User: An arginine on a loop, with a hydrophobic stretch and charged helices nearby, marks this site on a bacterial DUF433 domain-containing protein.

Target: MEHKRIDVNPGIMFGKPIIKGTRITVEHILRKLAGGMTADEIIKDHPHLKPEDIFAAERFAADYLAQEEIVFASGSKL

Starting nanobody: QVKLEESGGGLVQAGGSLRLSCAASGSTFSLEVMGWFRQAPGKEREFVADIALSDDSTYYADSVKGRFTIYRDNYKNTVYLQMNSLKPEDTAVYYCNAMDFRNYKTYWGQGTQVTVSS

Folding the sequences together gives this model.
Amino acid sequence: MEHKRIDVNPGIMFGKPIIKGTRITVEHILRKLAGGMTADEIIKDHPHLKPEDIFAAERFAADYLAQEEIVFASGSKL
Amino acid sequence: QVKLEESGGGLVQAGGSLRLSCAASGSTFSLEVMGWFRQAPGKEREFVADIALSDDSTYYADSVKGRFTIYRDNYKNTVYLQMNSLKPEDTAVYYCNAMDFRNYKTYWGQGTQVTVSS
Repeated sequence: MEHKRIDVNPGIMFGKPIIKGTRITVEHILRKLAGGMTADEIIKDHPHLKPEDIFAAERFAADYLAQEEIVFASGSKL
Repeated sequence: QVKLEESGGGLVQAGGSLRLSCAASGSTFSLEVMGWFRQAPGKEREFVADIALSDDSTYYADSVKGRFTIYRDNYKNTVYLQMNSLKPEDTAVYYCNAMDFRNYKTYWGQGTQVTVSS
């Protein structure tokens, strides 16, 4: 599955999946959602994020749990 | 809880430099990332730069790369933004931001005005 908004960089957040162009990890977004925050509230906390980035974090987690082949924005694979 | 206090803003001519400071106080042990956003009148708040407190790795918006440098002191409580080669489009209120990845909380300073005259 292609994830155009998700990247990994060993020099950023220890290689955890991030929203491309930010230091915000997919994990951080999912933890805020799980804690009851809405997408709008998360974007207020992280103004450089867009609603599409929140959806992208959720899709990444779903594909990861489904054990799908993951291709990042850089073209590298998980 | 965490309090962030910005300082170092002011009026400067184009091509000039300023250094912003952000001092964090309170329960700062769980902060993981500190950085800067800015907001010009009538625009959305935009990312400028951040620094990871674990390894001092930095990240910059494309519009400021090569002109701005983010760094911190040895004690992890103060973050600096060195702004060189300032342009009128850098005029904004600059906000310090801190992220707690243990509690998943975000903290903001009250902002400091930077005005760059042509």

How do they meet?

Advisor: Every structure and outcome here is a computed prediction, untested by experiment. With each chain numbered sequentially, binder Val33 in CDR1 and Asp50 and Ser57 in CDR2 surround that arginine, target Arg23. CDR3 reaches the target's helices, while framework Phe37, Arg45, Phe47 and Trp108 cover target Pro47 and His48.

User: Take the binder replacements D56G and Y59I. Asp56 has no stable contact; Tyr59 lies against target Gly21 and Thr22, hydrogen-bonding to the Gly21 backbone. True or false: predicted binding weakens.

Advisor: False, it is predicted to be far stronger, and this becomes the working design. Ile59 rests on target Ile12, Thr22 and Arg23. An aliphatic side chain may fit that patch better, though Gly56 could contribute.

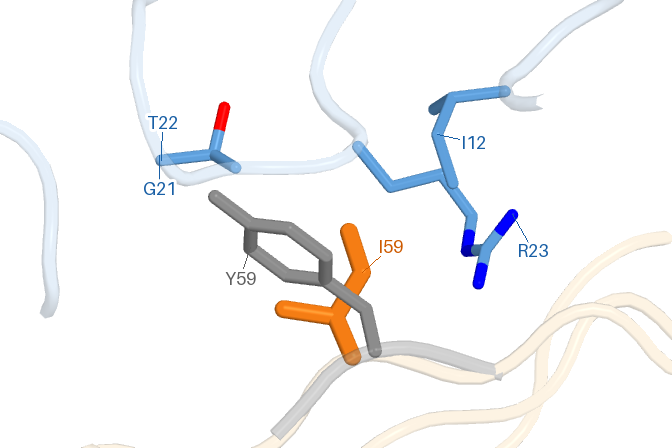
Y59I beside target Ile12, Gly21, Thr22 and Arg23, with the old side chain gray, the new one orange and the target blue. Only one of the repeated predictions is pictured each time, with dashes for its possible hydrogen bonds; the discussion ignores those that don't recur across predictions.

User: Asp50 forms a salt bridge with target Arg23, and Ser57 hydrogen-bonds to it. Tyr104 in CDR3 covers target His28, Arg31 and Lys32, hydrogen-bonding to Arg31. How do D50L, S57N and Y104Q change affinity?

Advisor: They are predicted to lower it sharply. No reliable pose emerges, so blaming the lost charge pair or aromatic surface is only an inference.

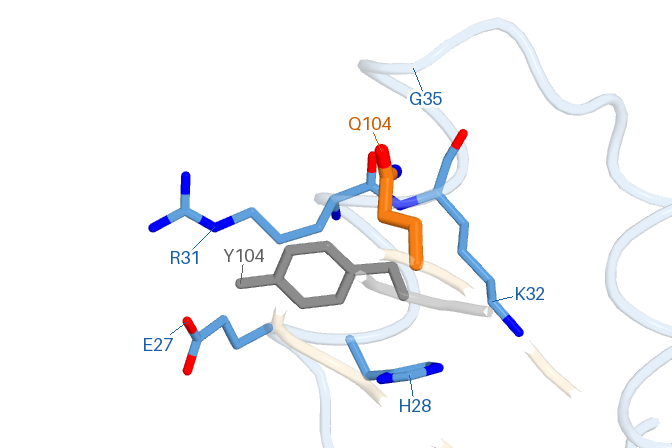
Y104Q, overlaid on the earlier pose, near target His28, Arg31 and Lys32.

User: Ala52 grazes target Arg23, Ile59 sits on the Ile12 patch, and Phe101 in CDR3 touches target Met13 and His28. Any binding penalty from A52N, I59Y and F101Y?

Advisor: Yes, a large predicted penalty. Asn52 only brushes the target, while Tyr101 keeps the ring's contacts and adds a hydrogen bond to the Arg23 backbone. Tyr59 returns to Gly21 and Thr22, and leaving Ile12 and Arg23 is a plausible cost.

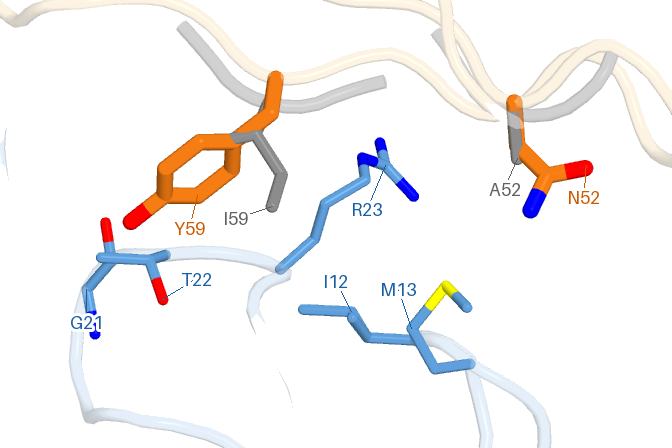
I59Y and A52N near target Ile12, Met13, Gly21 and Arg23.

User: Phe101 touches target Met13 and His28; Thr106 hydrogen-bonds to target Lys32 and leans on Asp45. Is the F101N, T106V design worse at binding than the working design?

Advisor: No, it is modelled as equivalent, and is not kept. Asn101 hydrogen-bonds to His28, Val106 still meets Asp45, and binder Arg45 leaves target Pro47. Neither the ring nor the hydroxyl seems essential.

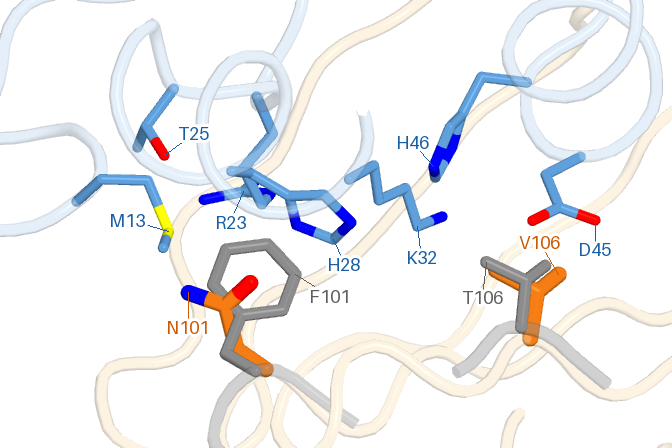
T106V and F101N near target Met13, His28, Lys32 and Asp45.

User: Asp100 grazes target His28, which Phe101 contacts along with Met13. True or false: D100T with F101S weakens binding.

Advisor: True, predicted binding weakens. Neither new residue holds a contact, and binder Arg45 and Thr106 lose their links to target Pro47 and Lys32. Serine may be too short to reach His28, or Asp100 may matter indirectly.

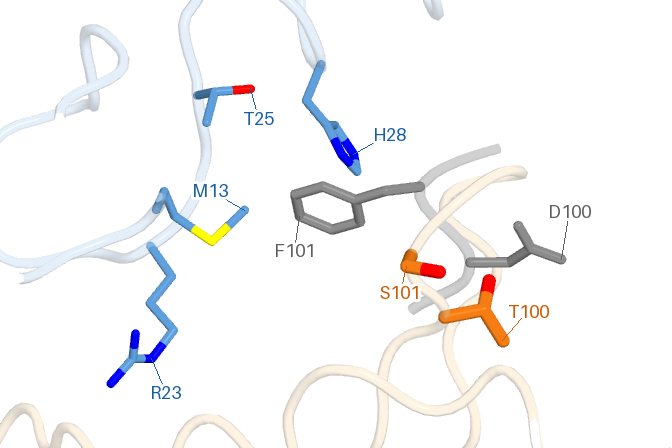
F101S and D100T near target Met13 and His28.

User: Glu32 in CDR1 has no lasting contact, and Thr106 meets target Lys32 and Asp45. How do E32D and T106V change affinity?

Advisor: They are expected to leave it about unchanged, so the working design stays. Asp32 remains free and Val106 keeps Asp45. Binder Asp50 and Met99 lose packing against target Arg23 and His46, respectively. The hydrogen bond to Lys32 again looks dispensable.

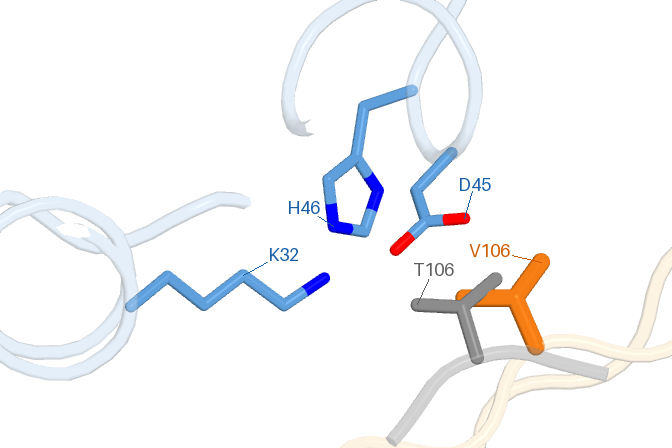
T106V beside target Lys32, Asp45 and His46.

User: Back to Asp100, at the edge of target His28, and Phe101, on Met13 and His28. Any penalty from D100Q and F101L?

Advisor: Yes, a heavy one in the prediction. Gln100 makes no stable contact and Leu101 keeps only Met13. Binder Tyr104 gains a backbone hydrogen bond with target Lys32, but Thr106 loses target Lys32 and Asp45, and Met99 loses target His46. That spread suggests CDR3 shifts.

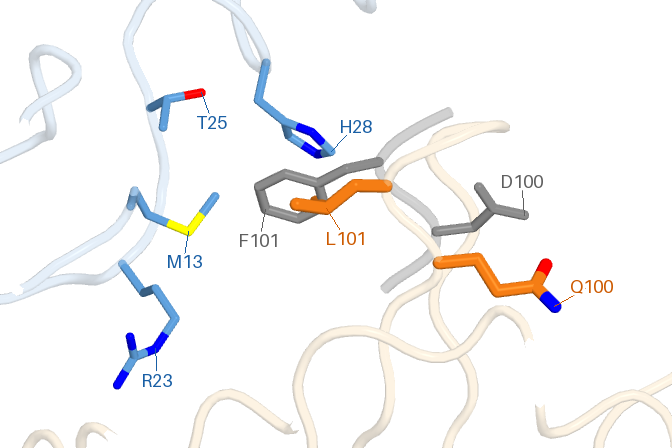
F101L and D100Q near target Met13 and His28.

User: Ile59 contacts target Ile12, Thr22 and Arg23, and Phe101 contacts target Met13 and His28. Does the I59L, F101L design bind worse than the working design?

Advisor: No, computed binding is equivalent, and nothing is carried forward. Both leucines preserve those contacts. Since Leu101 is tolerated here, suspicion for the previous loss falls on replacing Asp100.

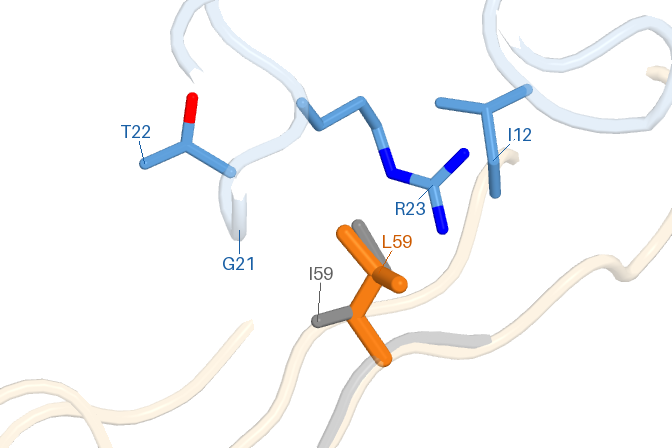
I59L beside target Ile12, Thr22 and Arg23.

User: Asp50 pairs with target Arg23, beside Ile59 on the Ile12 patch. True or false: D50L with I59E makes a weaker binder.

Advisor: True, it is predicted to be much weaker, with no dependable pose. Presumably leucine cannot balance the arginine's charge, and glutamate is costly to bury against Ile12.

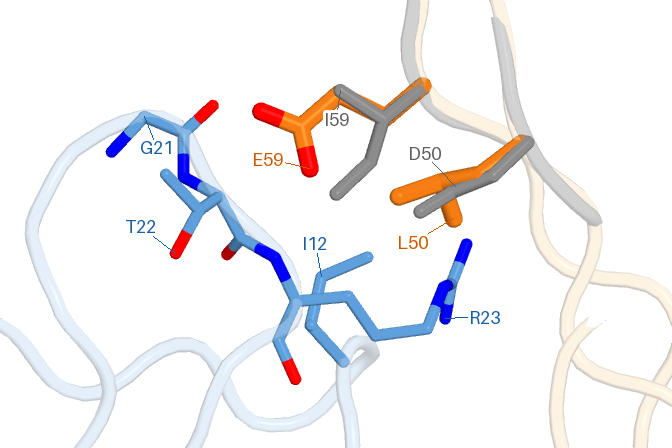
I59E and D50L, overlaid on the earlier pose, near target Ile12, Thr22 and Arg23.

User: Asp55 brushes target Gly11, Ser57 hydrogen-bonds to target Arg23, and Ile59 covers the Ile12 patch. What do D55E, S57T and I59V do to affinity?

Advisor: Modelled affinity drops steeply. Glu55 reaches target Phe14 and Thr57 retains the hydrogen bonds, but Val59 only skims Ile12, Gly21 and Arg23. Valine may be too short to fill the space.

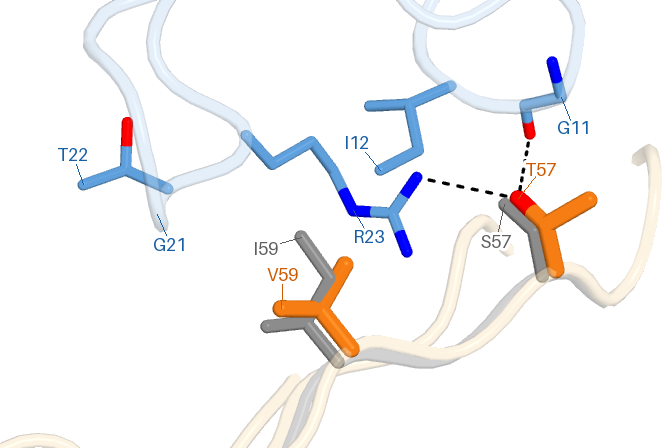
I59V and S57T near target Gly11, Ile12, Gly21 and Arg23.

User: Ser57 holds target Arg23, Phe101 meets target Met13 and His28, and Tyr104 spans target His28, Arg31 and Lys32. Any penalty from S57Y, F101N and Y104Q?

Advisor: Yes, a severe predicted penalty, and the binder cannot be placed reliably. Asn101 is tolerated in an earlier design, so crowding by Tyr57 or loss of the Tyr104 ring is the likelier cause.

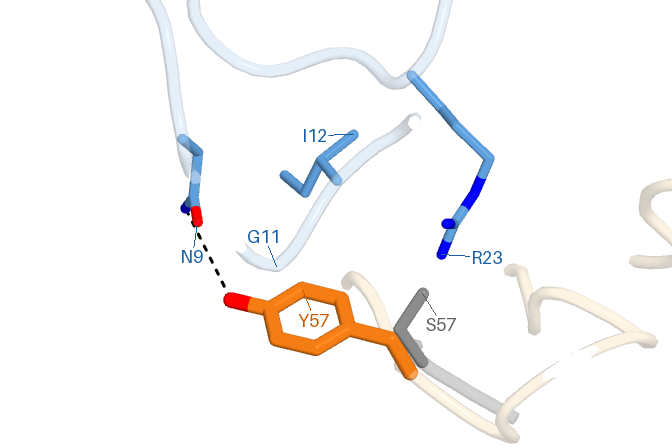
S57Y near target Asn9, Gly11, Ile12 and Arg23.

User: Ala52 and Ser54 lightly touch target Arg23 and Phe14, respectively, and Asn103 has no regular partner. Is the A52S, S54G, N103G design a worse binder than the working design?

Advisor: Yes, it is predicted to be worse. Ser52 still grazes Arg23, and neither glycine holds a contact. The contacts explain little; the glycines may loosen the loops.

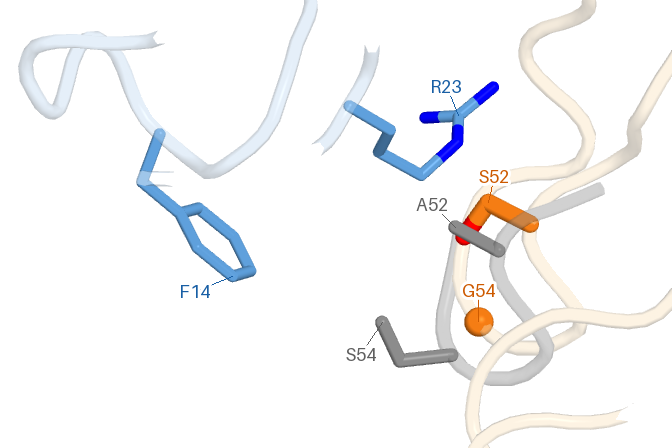
A52S and S54G near target Phe14 and Arg23.

User: Ser57 hydrogen-bonds to target Arg23, and Asp100 skims target His28. True or false: S57R with D100L weakens binding.

Advisor: True, computed binding is far weaker, with no trustworthy pose. Arg57 would bring bulk and positive charge next to Arg23, and losing Asp100 may add to the cost.

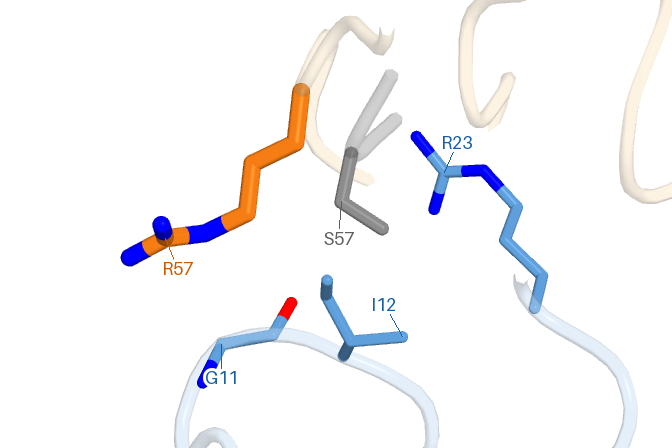
S57R near target Gly11, Ile12 and Arg23.

User: Thr58 in CDR2 just reaches target Arg23, and framework Asn97 just reaches target Asp45. How do T58A and N97Q change affinity?

Advisor: Predicted affinity barely moves, and neither is kept. Ala58 still brushes Arg23, while Gln97 hydrogen-bonds to the Asp45 backbone, perhaps merely replacing a bond to water.

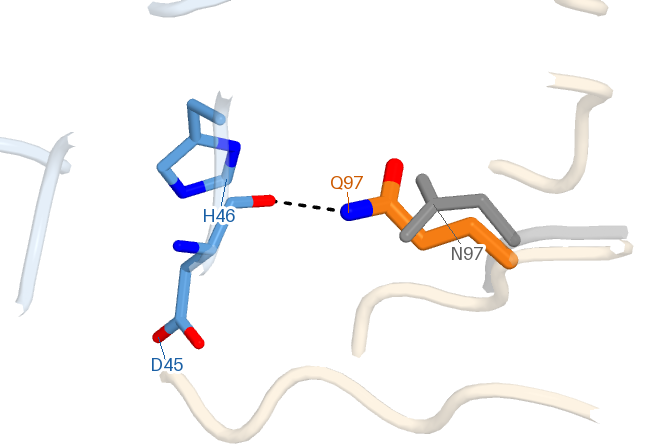
N97Q beside target Asp45 and His46.

User: Val33 rests on target Arg23, and Thr106 meets target Lys32 and Asp45. Any penalty from V33Y and T106V?

Advisor: None; the prediction is a gain, and this becomes the working design. Tyr33 covers target Arg23 and Ile24, and Val106 keeps Asp45. Binder Glu32 takes over target Met13 from Phe101, Met99 moves from target Ile24 and His46 to His28, and Tyr104 adds a backbone hydrogen bond with target Lys32. T106V appears in two neutral designs, so the broad ring against arginine is the likelier source, though it is not isolated.

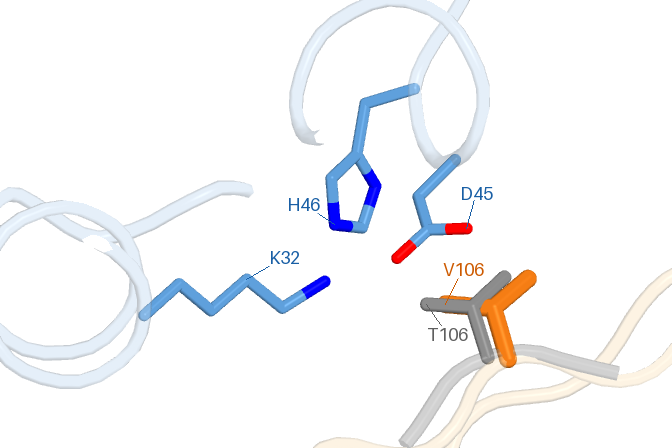
T106V beside target Lys32, Asp45 and His46.

User: Glu32 now touches target Met13 and hydrogen-bonds to His28, Met99 also meets His28, and Phe101 has no stable contact. Does the E32D, M99S, F101N design bind worse than the working design?

Advisor: No, it is predicted to bind better, and all three are carried forward. Asn101 settles against His28, while Asp32 and Ser99 hold no contacts. Binder Tyr33 loses target Ile24, and Tyr104 loses its backbone bond with target Lys32. These contacts do not explain the gain.

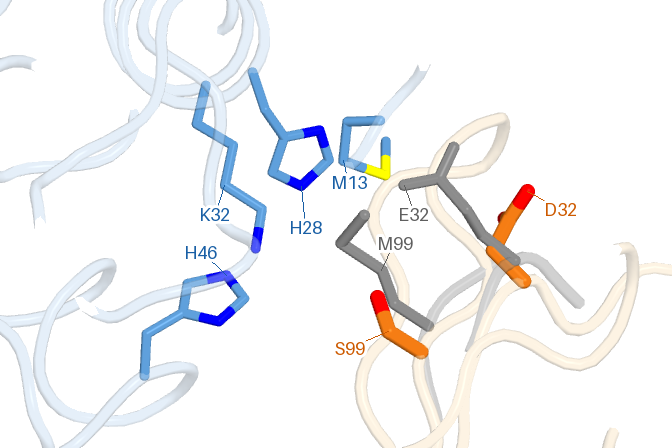
E32D and M99S near target Met13, His28, Lys32 and His46.

User: Ile51 grazes target Arg23, Ile59 fills the Ile12 patch, and Val106 leans on target Asp45. True or false: I51T, I59F and V106T weaken binding.

Advisor: True, modelled binding is much weaker, and the pose is uncertain. Phe59 may fit poorly, as tyrosine seems to, or Thr51 may unsettle CDR2.

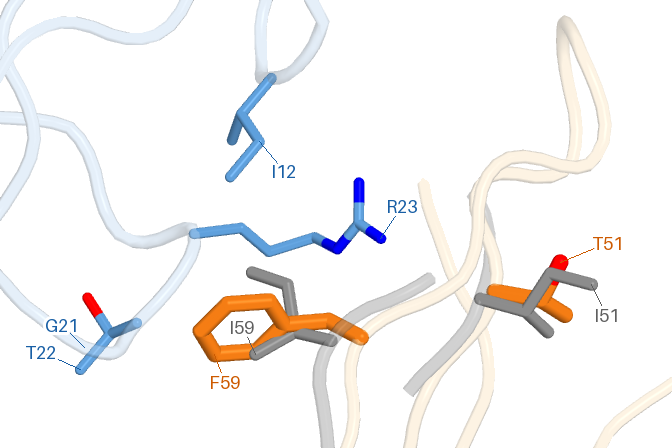
I59F and I51T near target Ile12, Thr22 and Arg23.

User: Tyr33 lies on target Arg23, Thr58 brushes target Ile12 and Arg23, and Tyr104 spans target His28, Arg31 and Lys32. How do Y33N, T58V and Y104D change affinity?

Advisor: They are expected to lower it greatly. Asn33 and Val58 keep the same partners, but Asp104 trades the broad packing for a salt bridge with Lys32. One charge pair probably cannot repay the loss of two rings.

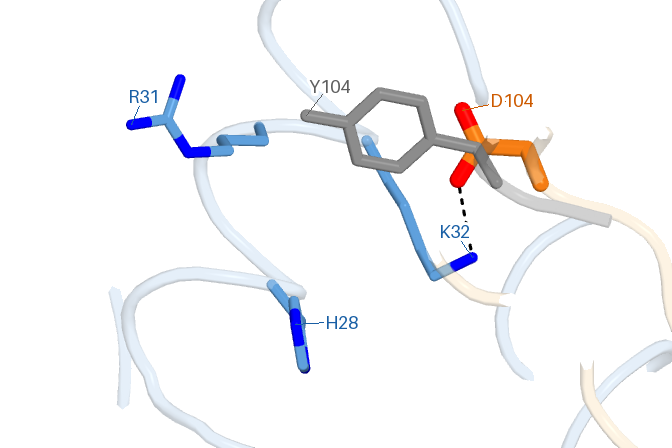
Y104D beside target His28, Arg31 and Lys32.

User: Which design is best overall?

Advisor: The one carrying E32D, V33Y, D56G, Y59I, M99S, F101N and T106V. It has a confidently modelled interface and is predicted to bind far better than the start.

Final design: QVKLEESGGGLVQAGGSLRLSCAASGSTFSLDYMGWFRQAPGKEREFVADIALSDGSTIYADSVKGRFTIYRDNYKNTVYLQMNSLKPEDTAVYYCNASDNRNYKVYWGQGTQVTVSS

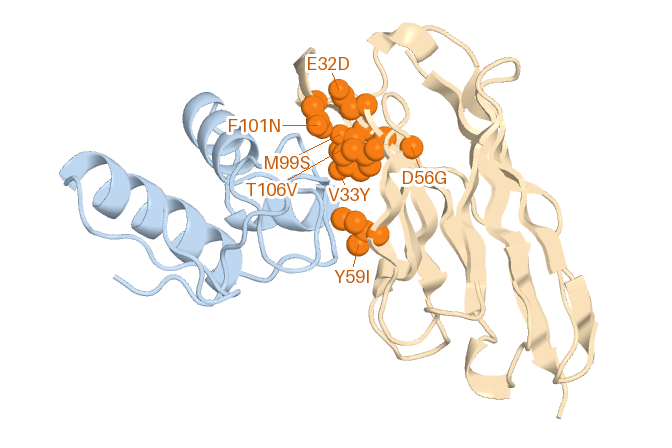
The final complex, with the target pale blue, the binder pale orange and side chains that differ from the start as orange spheres.

User: What does this target want from a binder?

Advisor: The predictions favor enclosing target Arg23 with an acid at binder position 50, a small hydrogen-bonding serine at 57 and a tyrosine at 33. Position 59 suits isoleucine or leucine against target Ile12 and Thr22. Binder Tyr104 covers target His28, Arg31 and Lys32, while framework Phe37, Phe47 and Trp108, never varied, cover target Pro47 and His48. Positions 101 and 106 accept either polar or nonpolar side chains.

Because replacements come in groups, individual blame is inferred. Still, the predictions disfavor aromatic, charged or shorter residues at 59, bulk at 57, leucine at 50, and giving up Asp100 or the ring at 104.